# Reshaping a minibinder for an anti-sigma factor antagonist

The starting design is a 68-residue minibinder whose fourth and fifth helices and nearby loops rest on a largely helical face of its target, an anti-sigma factor antagonist from an Actinomycetes bacterium.

Target: MEDFSLEIEDRGPSGALIVARGELSIMSAPGLAVEIGALVSRGVRRVVLDLGEVVFADSTGLGFLLNGLRRLSRVGGQLVLVVPPGHVHRVFEMTRLDGVFHLMDTRAQALGELGLAAVGAEG

Starting binder: SEKQREILRKLSELNLKALSKDEFRSEFKKIGIEVAEKFTDDFFEDLRWLIKKPGYTAEDLFRFFFIN

Predicted complex (target, then binder):
């Protein structure tokens, strides 16, 4: 079970939802950073990244999330992470990254926060 | 631990916000924070950006590196 997966849903001209599954580590996280960069290059400015089915994250994986946040921040964009209560949320707390990233418990909350709930496809 | 407290003390003494990318990597090696060779230059730029954020401290950065 080494599969890591990303699904990207268009949420209008400037919005996107990314759903990640599996483990966020050195083997998987570069692909996530690449996808966020590509979205930004295409004009996306509001991104929800759903980590609800990510079962493991280490500091290398978190570092690539920081890359995505930095890229969005430089163009005035926003990144909201879906991180339900559990192990991954505790990793954000232990590293104090829960104060750096905008975390929400559910996808619905995150989409609502960025005004993406009724845009594009229903997720 | 006493070693972790020594590393934290050394981190707190550095002007992390003023370091170049290469200086950042070098100082981390000197104080015993293992910087994996797989980390790219962008990784260190991301960390430099992180440490400049209001409210994020050397202690927080230490915790970032020492999670499993």
């Amino acid at each position: 079970m080494e599969d890591f997966s990303l699904e990207i849903e268009d949420r209008g001209p400037s919005g996107a939802l990314i759903v990640a599954r599996g483990e966020l580590s050195i083997m998987s996280a570069p692909g996530l950073a690449v996808e966020i960069g590509a979205l930004v290059s295409r004009g996306v400015r509001r991104v929800v990244l759903d980590l609800g089915e990510v079962v493991f994250a280490d500091s290398t994986g978190l570092g690539f999330l920081l890359n995505g946040l930095r890229r969005l921040s430089r163009v005035g964009g926003q990144l909201v992470l879906v991180v339900p209560p559990g192990h991954v949320h505790r990793v954000f707390e232990m590293t104090r990254l829960d104060g750096v990233f905008h975390l929400m418990d559910t996808r619905a909350q995150a989409l609502g926060e960025l005004g993406l709930a009724a845009v594009g496809a229903e997720g | 631990s006493e070693k972790q407290r020594e590393i934290l003390r050394k981190l707190s003494e550095l002007n992390l916000k003023a370091l170049s990318k290469d200086e950042f990597r070098s100082e981390f090696k000197k104080i015993g924070i293992e910087v994996a060779e797989k980390f790219t230059d962008d990784f260190f730029e991301d960390l430099r950006w992180l440490i400049k954020k209001p409210g994020y401290t050397a202690e927080d950065l230490f915790r970032f590196f020492f999670i499993n």

The binder's Trp49 lies against target Leu69 and Arg70, its Leu50 against target Leu66, Leu97 and Val100, and its Phe64 against target Ser59 and Leu97. Binder Asp46 and Asp60 form salt bridges with target Arg70 and Arg96, respectively.

All structures and outcomes here are computed predictions, and real binding may differ. Each variant is built on and compared with the incumbent, the best design so far.

## 1. F39W, D46S, L47V

What do F39W, D46S and L47V do to target engagement?

Probably little, so the incumbent stays. Binder Ser46 still touches target Leu66 and Asn67 but gives up aspartate's hydrogen bond and salt bridge. Binder Trp39 gains a hydrogen bond to target Thr60, which may offset the loss.

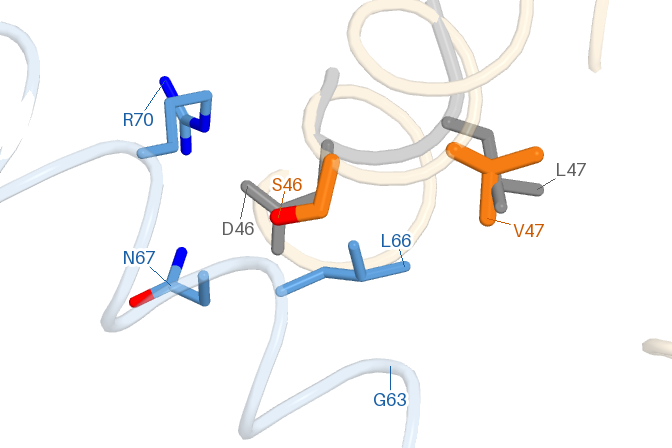
D46S and L47V near target Leu66, Asn67 and Arg70, with old side chains gray, new ones orange and target residues blue. The close-ups each come from a single predicted structure, whose polar contacts are dashed; the text counts only contacts that most of the models share.

## 2. D46E, D60Y, N68T

On a budget that covers only improvements, does D46E with D60Y and N68T qualify?

It doesn't; predicted binding falls. The variant cannot be placed reliably, so its contacts are unknown. Tyrosine lacks the charge that pairs binder Asp60 with target Arg96, one possible cost.

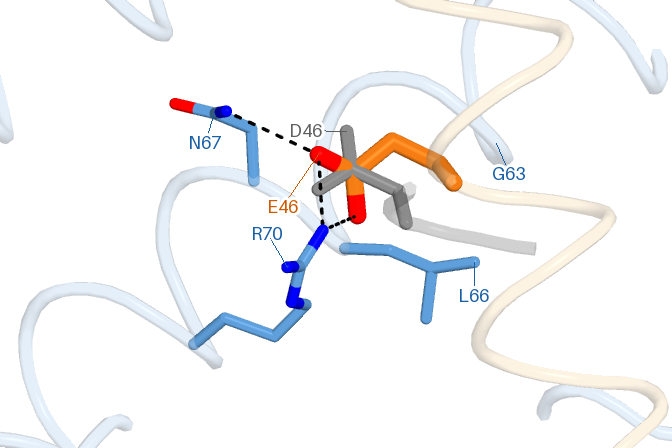
D46E beside target Leu66, Asn67 and Arg70.

## 3. K38L, D60T, F64S

If we introduce K38L, D60T and F64S, should the binder improve?

No, expect a decline. The pose is uncertain, but the swaps remove both the charge facing target Arg96 and the ring against target Ser59 and Leu97. Either loss could matter.

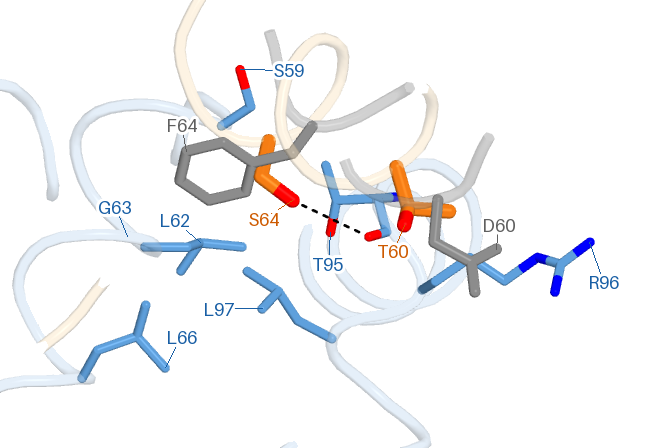
F64S and D60T with target Ser59, Arg96 and Leu97.

## 4. K53R, Y56E, F64Y

How does engagement respond to K53R, Y56E and F64Y?

It probably weakens, and no dependable pose emerges. Binder Tyr56 lies against target Arg96, Leu97 and Val100, a partly greasy patch that may suit charged glutamate poorly, though the other swaps could contribute.

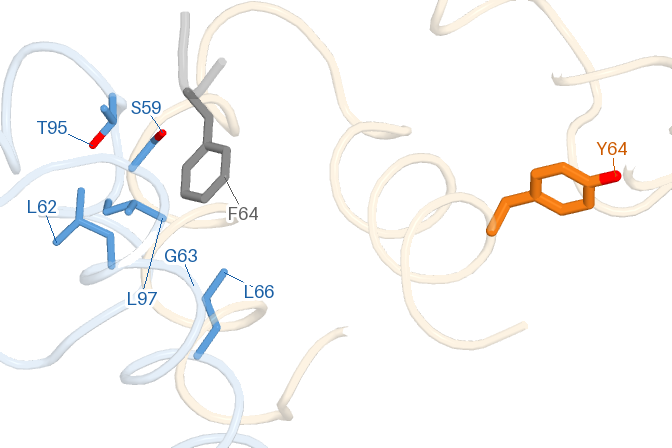
F64Y, laid onto the earlier design's pose, near target Ser59, Leu62 and Leu97.

## 5. E45Q, L50V, Y56W

Does E45Q with L50V and Y56W make a shortlist reserved for better binders?

It doesn't; modelled binding drops. How it docks is unclear. Binder Leu50 and Tyr56 both touch target Leu97 and Val100, so shortening one while enlarging the other may spoil their shared fit.

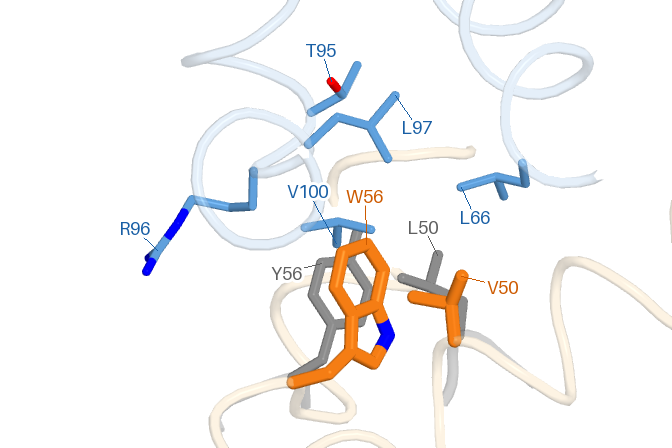
Y56W and L50V with target Leu66, Leu97 and Val100.

## 6. F39T, L50Y, R63I

Should we expect a gain from F39T, L50Y and R63I?

No, a decline is expected. Tyrosine may be too bulky or polar for the hydrophobic patch under binder Leu50, but with three swaps and no trustworthy pose, that remains a guess.

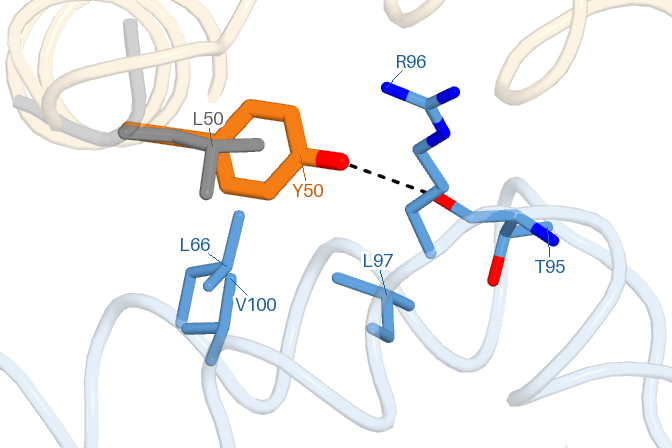
L50Y facing target Leu66, Leu97 and Val100.

## 7. F43V, D46G, F64L

What follows for engagement from F43V, D46G and F64L?

It probably strengthens, and all three swaps carry forward. Binder Val43 settles against target Gly63 and Phe64, where phenylalanine only grazed Gly63. Binder Leu64 keeps target Ser59 and trades Leu97 for Leu62 and Thr95. Binder Gly46 surrenders aspartate's polar bonds.

Elsewhere, binder Thr40 and Asp42 reach target Phe64, and the binder's Gly55 backbone hydrogen-bonds to target Arg96, while its Tyr56 loses packing. Smaller side chains may let the helices reseat, though no single swap can take the credit.

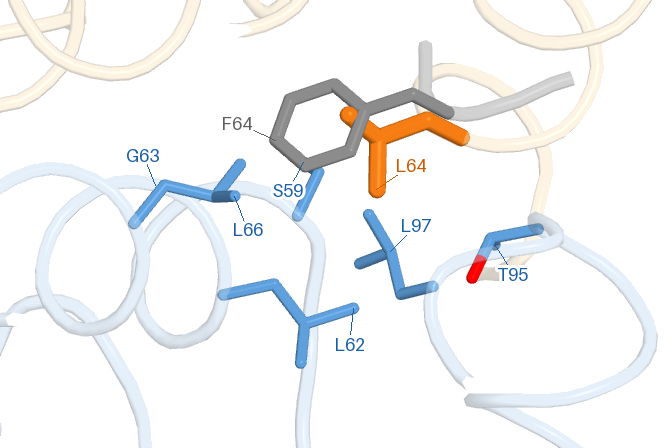
F64L among target Ser59, Leu62, Thr95 and Leu97.

## 8. A18S, F65I, I67V

If only gains are funded, does A18S with F65I and I67V qualify?

It does; predicted binding rises greatly, making this the incumbent. Binder Ile65 makes a backbone hydrogen bond to target Ser59, which phenylalanine only brushed. Binder Val67 keeps target Asp58 and adds Thr95, while binder residue 18 has no stable contact before or after. The end of the fifth helix may sit better, but these modest changes hardly explain so large a gain.

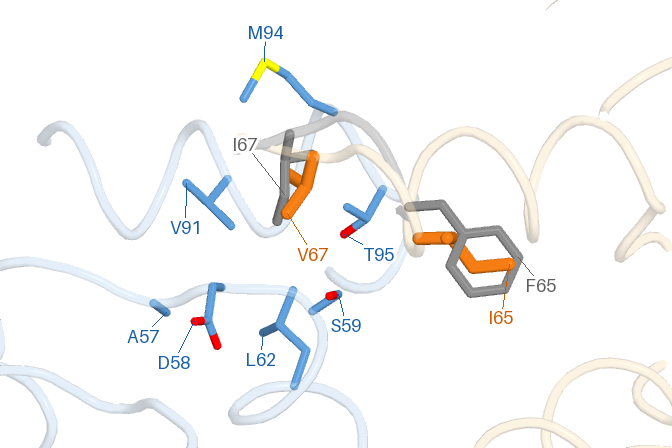
I67V and F65I near target Asp58, Ser59 and Thr95.

## 9. V43Q

Would V43Q improve the binder?

No, expect a steep decline. Like valine, binder Gln43 touches target Thr60, Gly63 and Phe64, and it adds a hydrogen bond to the Thr60 backbone. However, binder Asp42 leaves target Phe64, and binder Leu64 shifts from target Ser59 to Leu62. The longer, polar side chain seems to disturb the fit more than its bond repays.

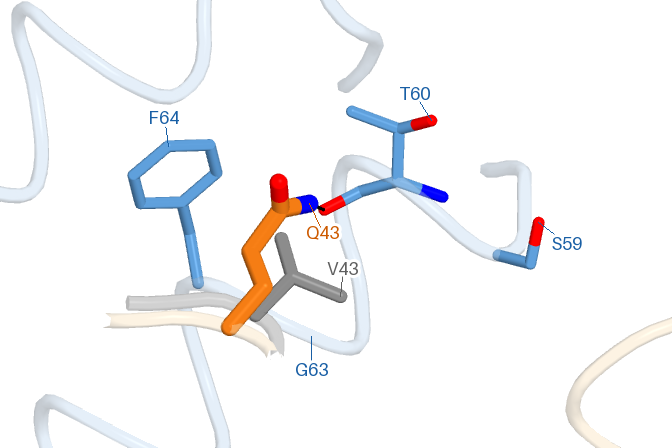
V43Q against target Thr60, Gly63 and Phe64.

## 10. T40W, R63T, L64H

What is the consequence of T40W, R63T and L64H?

Probably much weaker engagement, with no reliable placement. Polar histidine may fit poorly where binder Leu64 meets target Ser59, Thr95 and Leu97, or tryptophan may crowd the spot where binder Thr40 meets target Phe64.

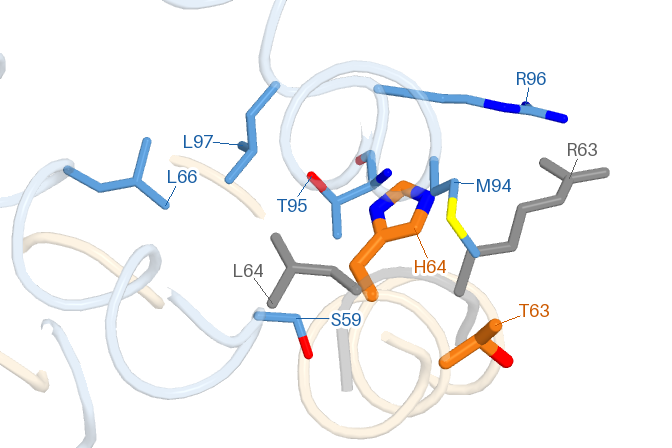
L64H and R63T with target Ser59, Thr95, Arg96 and Leu97.

## 11. W49F

Does W49F earn a place if only tighter binding counts?

It does; computed binding goes up, and the swap is kept. Binder Phe49 retains tryptophan's contacts with target Leu69 and Arg70 and adds Leu66, suggesting that the smaller ring nests better between the leucines. The gain comes even though binder Ile65 loses its hydrogen bond and binder Arg63 approaches the like charge of target Arg96.

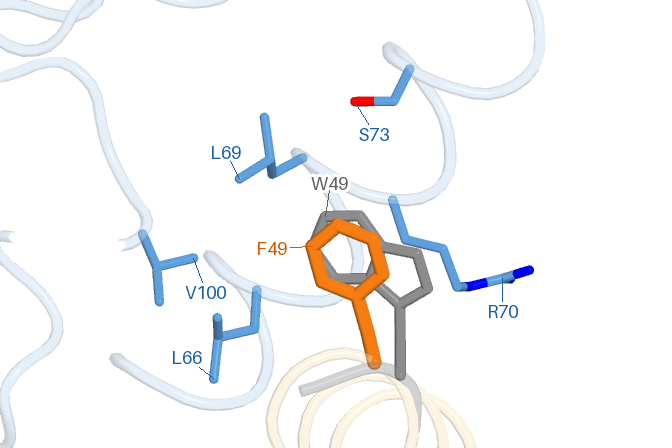
W49F beside target Leu66, Leu69 and Arg70.

## 12. V67I

If we introduce V67I, should we expect improvement?

No, expect no meaningful change; valine stays. Binder Ile67 adds target Val91 and Met94 to valine's contacts with Asp58, Ser59 and Thr95, without evident benefit. This reversal suggests that I67V is not the main source of the gain in variant 8.

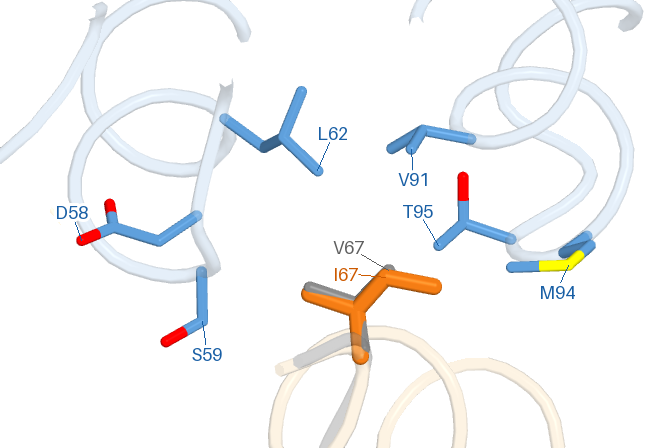
V67I with target Asp58, Val91, Met94 and Thr95.

## 13. T40K, L47F, D60N

How do T40K, L47F and D60N affect engagement?

They probably weaken it. Binder Lys40 loses threonine's contact with target Phe64, and neutral binder Asn60 offers target Arg96 a hydrogen bond in place of a salt bridge. Binder Phe47 reaches target Gly63, but binder Val43 loses that same contact, so there may be little compensation.

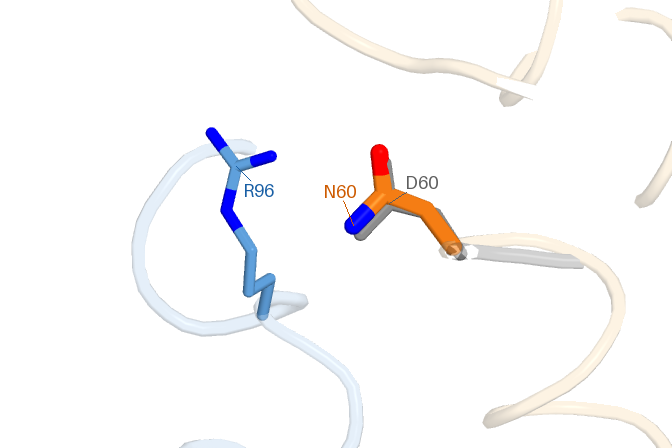
D60N opposite target Arg96.

## 14. G46L

With funds only for improved binders, does G46L qualify?

It doesn't; predicted binding falls sharply. Binder Gly46 skims target Gly63, Leu66 and Asn67. The leucine variant has no clear pose, but a plausible reading is that the helices now lie too close for a bulky side chain.

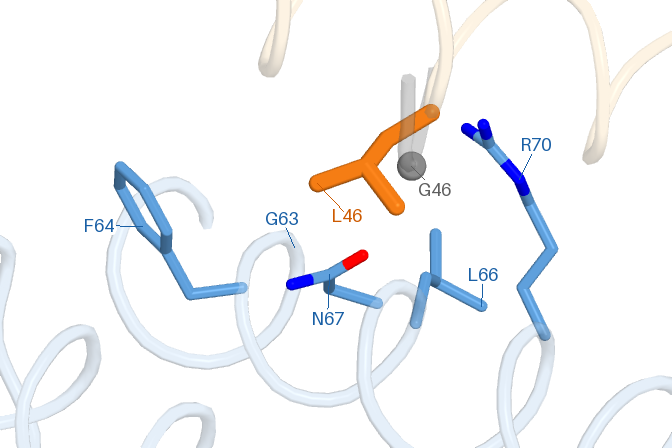
G46L near target Gly63, Leu66 and Asn67.

## 15. K38L, L47F, K53Q

Should K38L, L47F and K53Q make a better binder?

No, expect a decline. Binder Leu38 now brushes target Ile26, and binder Gln53 rests more fully on target Val100. As in variant 13, binder Phe47 takes over target Gly63 from binder Val43, and binder Phe39 leaves target Ser59. The repetition casts suspicion on L47F without isolating it.

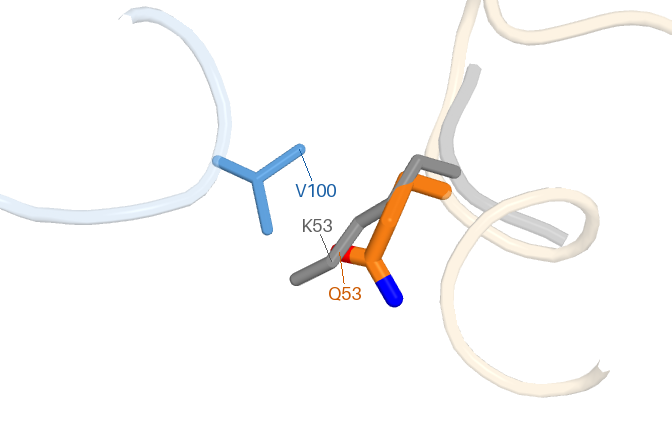
K53Q beside target Val100.

## 16. N15D, D60N, R63K

What happens to engagement with N15D, D60N and R63K?

It probably weakens. R63K relieves the like-charge approach to target Arg96, but binder Asn60 only touches that arginine, without aspartate's salt bridge. Binder Gly55 and Tyr56 also lose their hydrogen bonds to it, and binder residue 15 stays off the interface. The losses around the arginine may outweigh the relief.

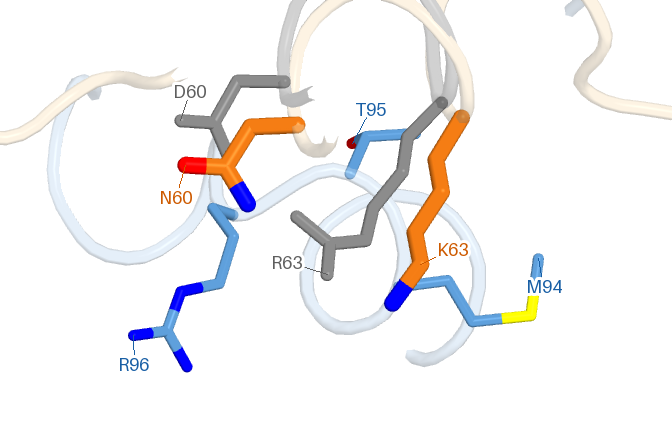
D60N and R63K near target Met94, Thr95 and Arg96.

## What this target wants

The best design is variant 11, predicted to bind far better than the start. It carries A18S, F43V, D46G, W49F, F64L, F65I and I67V.

Final binder: SEKQREILRKLSELNLKSLSKDEFRSEFKKIGIEVAEKFTDDVFEGLRFLIKKPGYTAEDLFRLIFVN

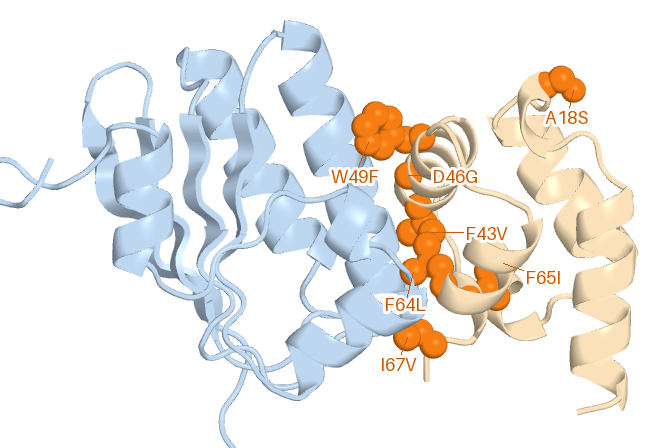
The whole final complex, with the target pale blue, the binder pale orange and side chains that differ from the start as orange spheres.

Single swaps give the clearest guidance. On the binder's fourth helix, the predictions favor compact, nonpolar Val43 over glutamine against target Thr60, Gly63 and Phe64. They favor tiny Gly46 over leucine on the same helix, and binder Phe49 over tryptophan against target Leu66, Leu69 and Arg70.

Grouped swaps give more tentative advice. The predictions favor leucine at binder positions 50 and 64, facing target Leu62, Leu66 and Leu97, and modestly sized binder Thr40 beside target Phe64. Around target Arg96, they favor the binder's acidic Asp60 and aromatic Tyr56. Binder Ile65 belongs to a strongly favored combination, and either valine or isoleucine serves at binder position 67, by target Asp58 and Ser59.

On the binder, the predictions argue against bulk at 46 and a long polar side chain at 43 and, less firmly, against an aromatic ring at 47, polar groups at 64 and loss of the negative charge at 60.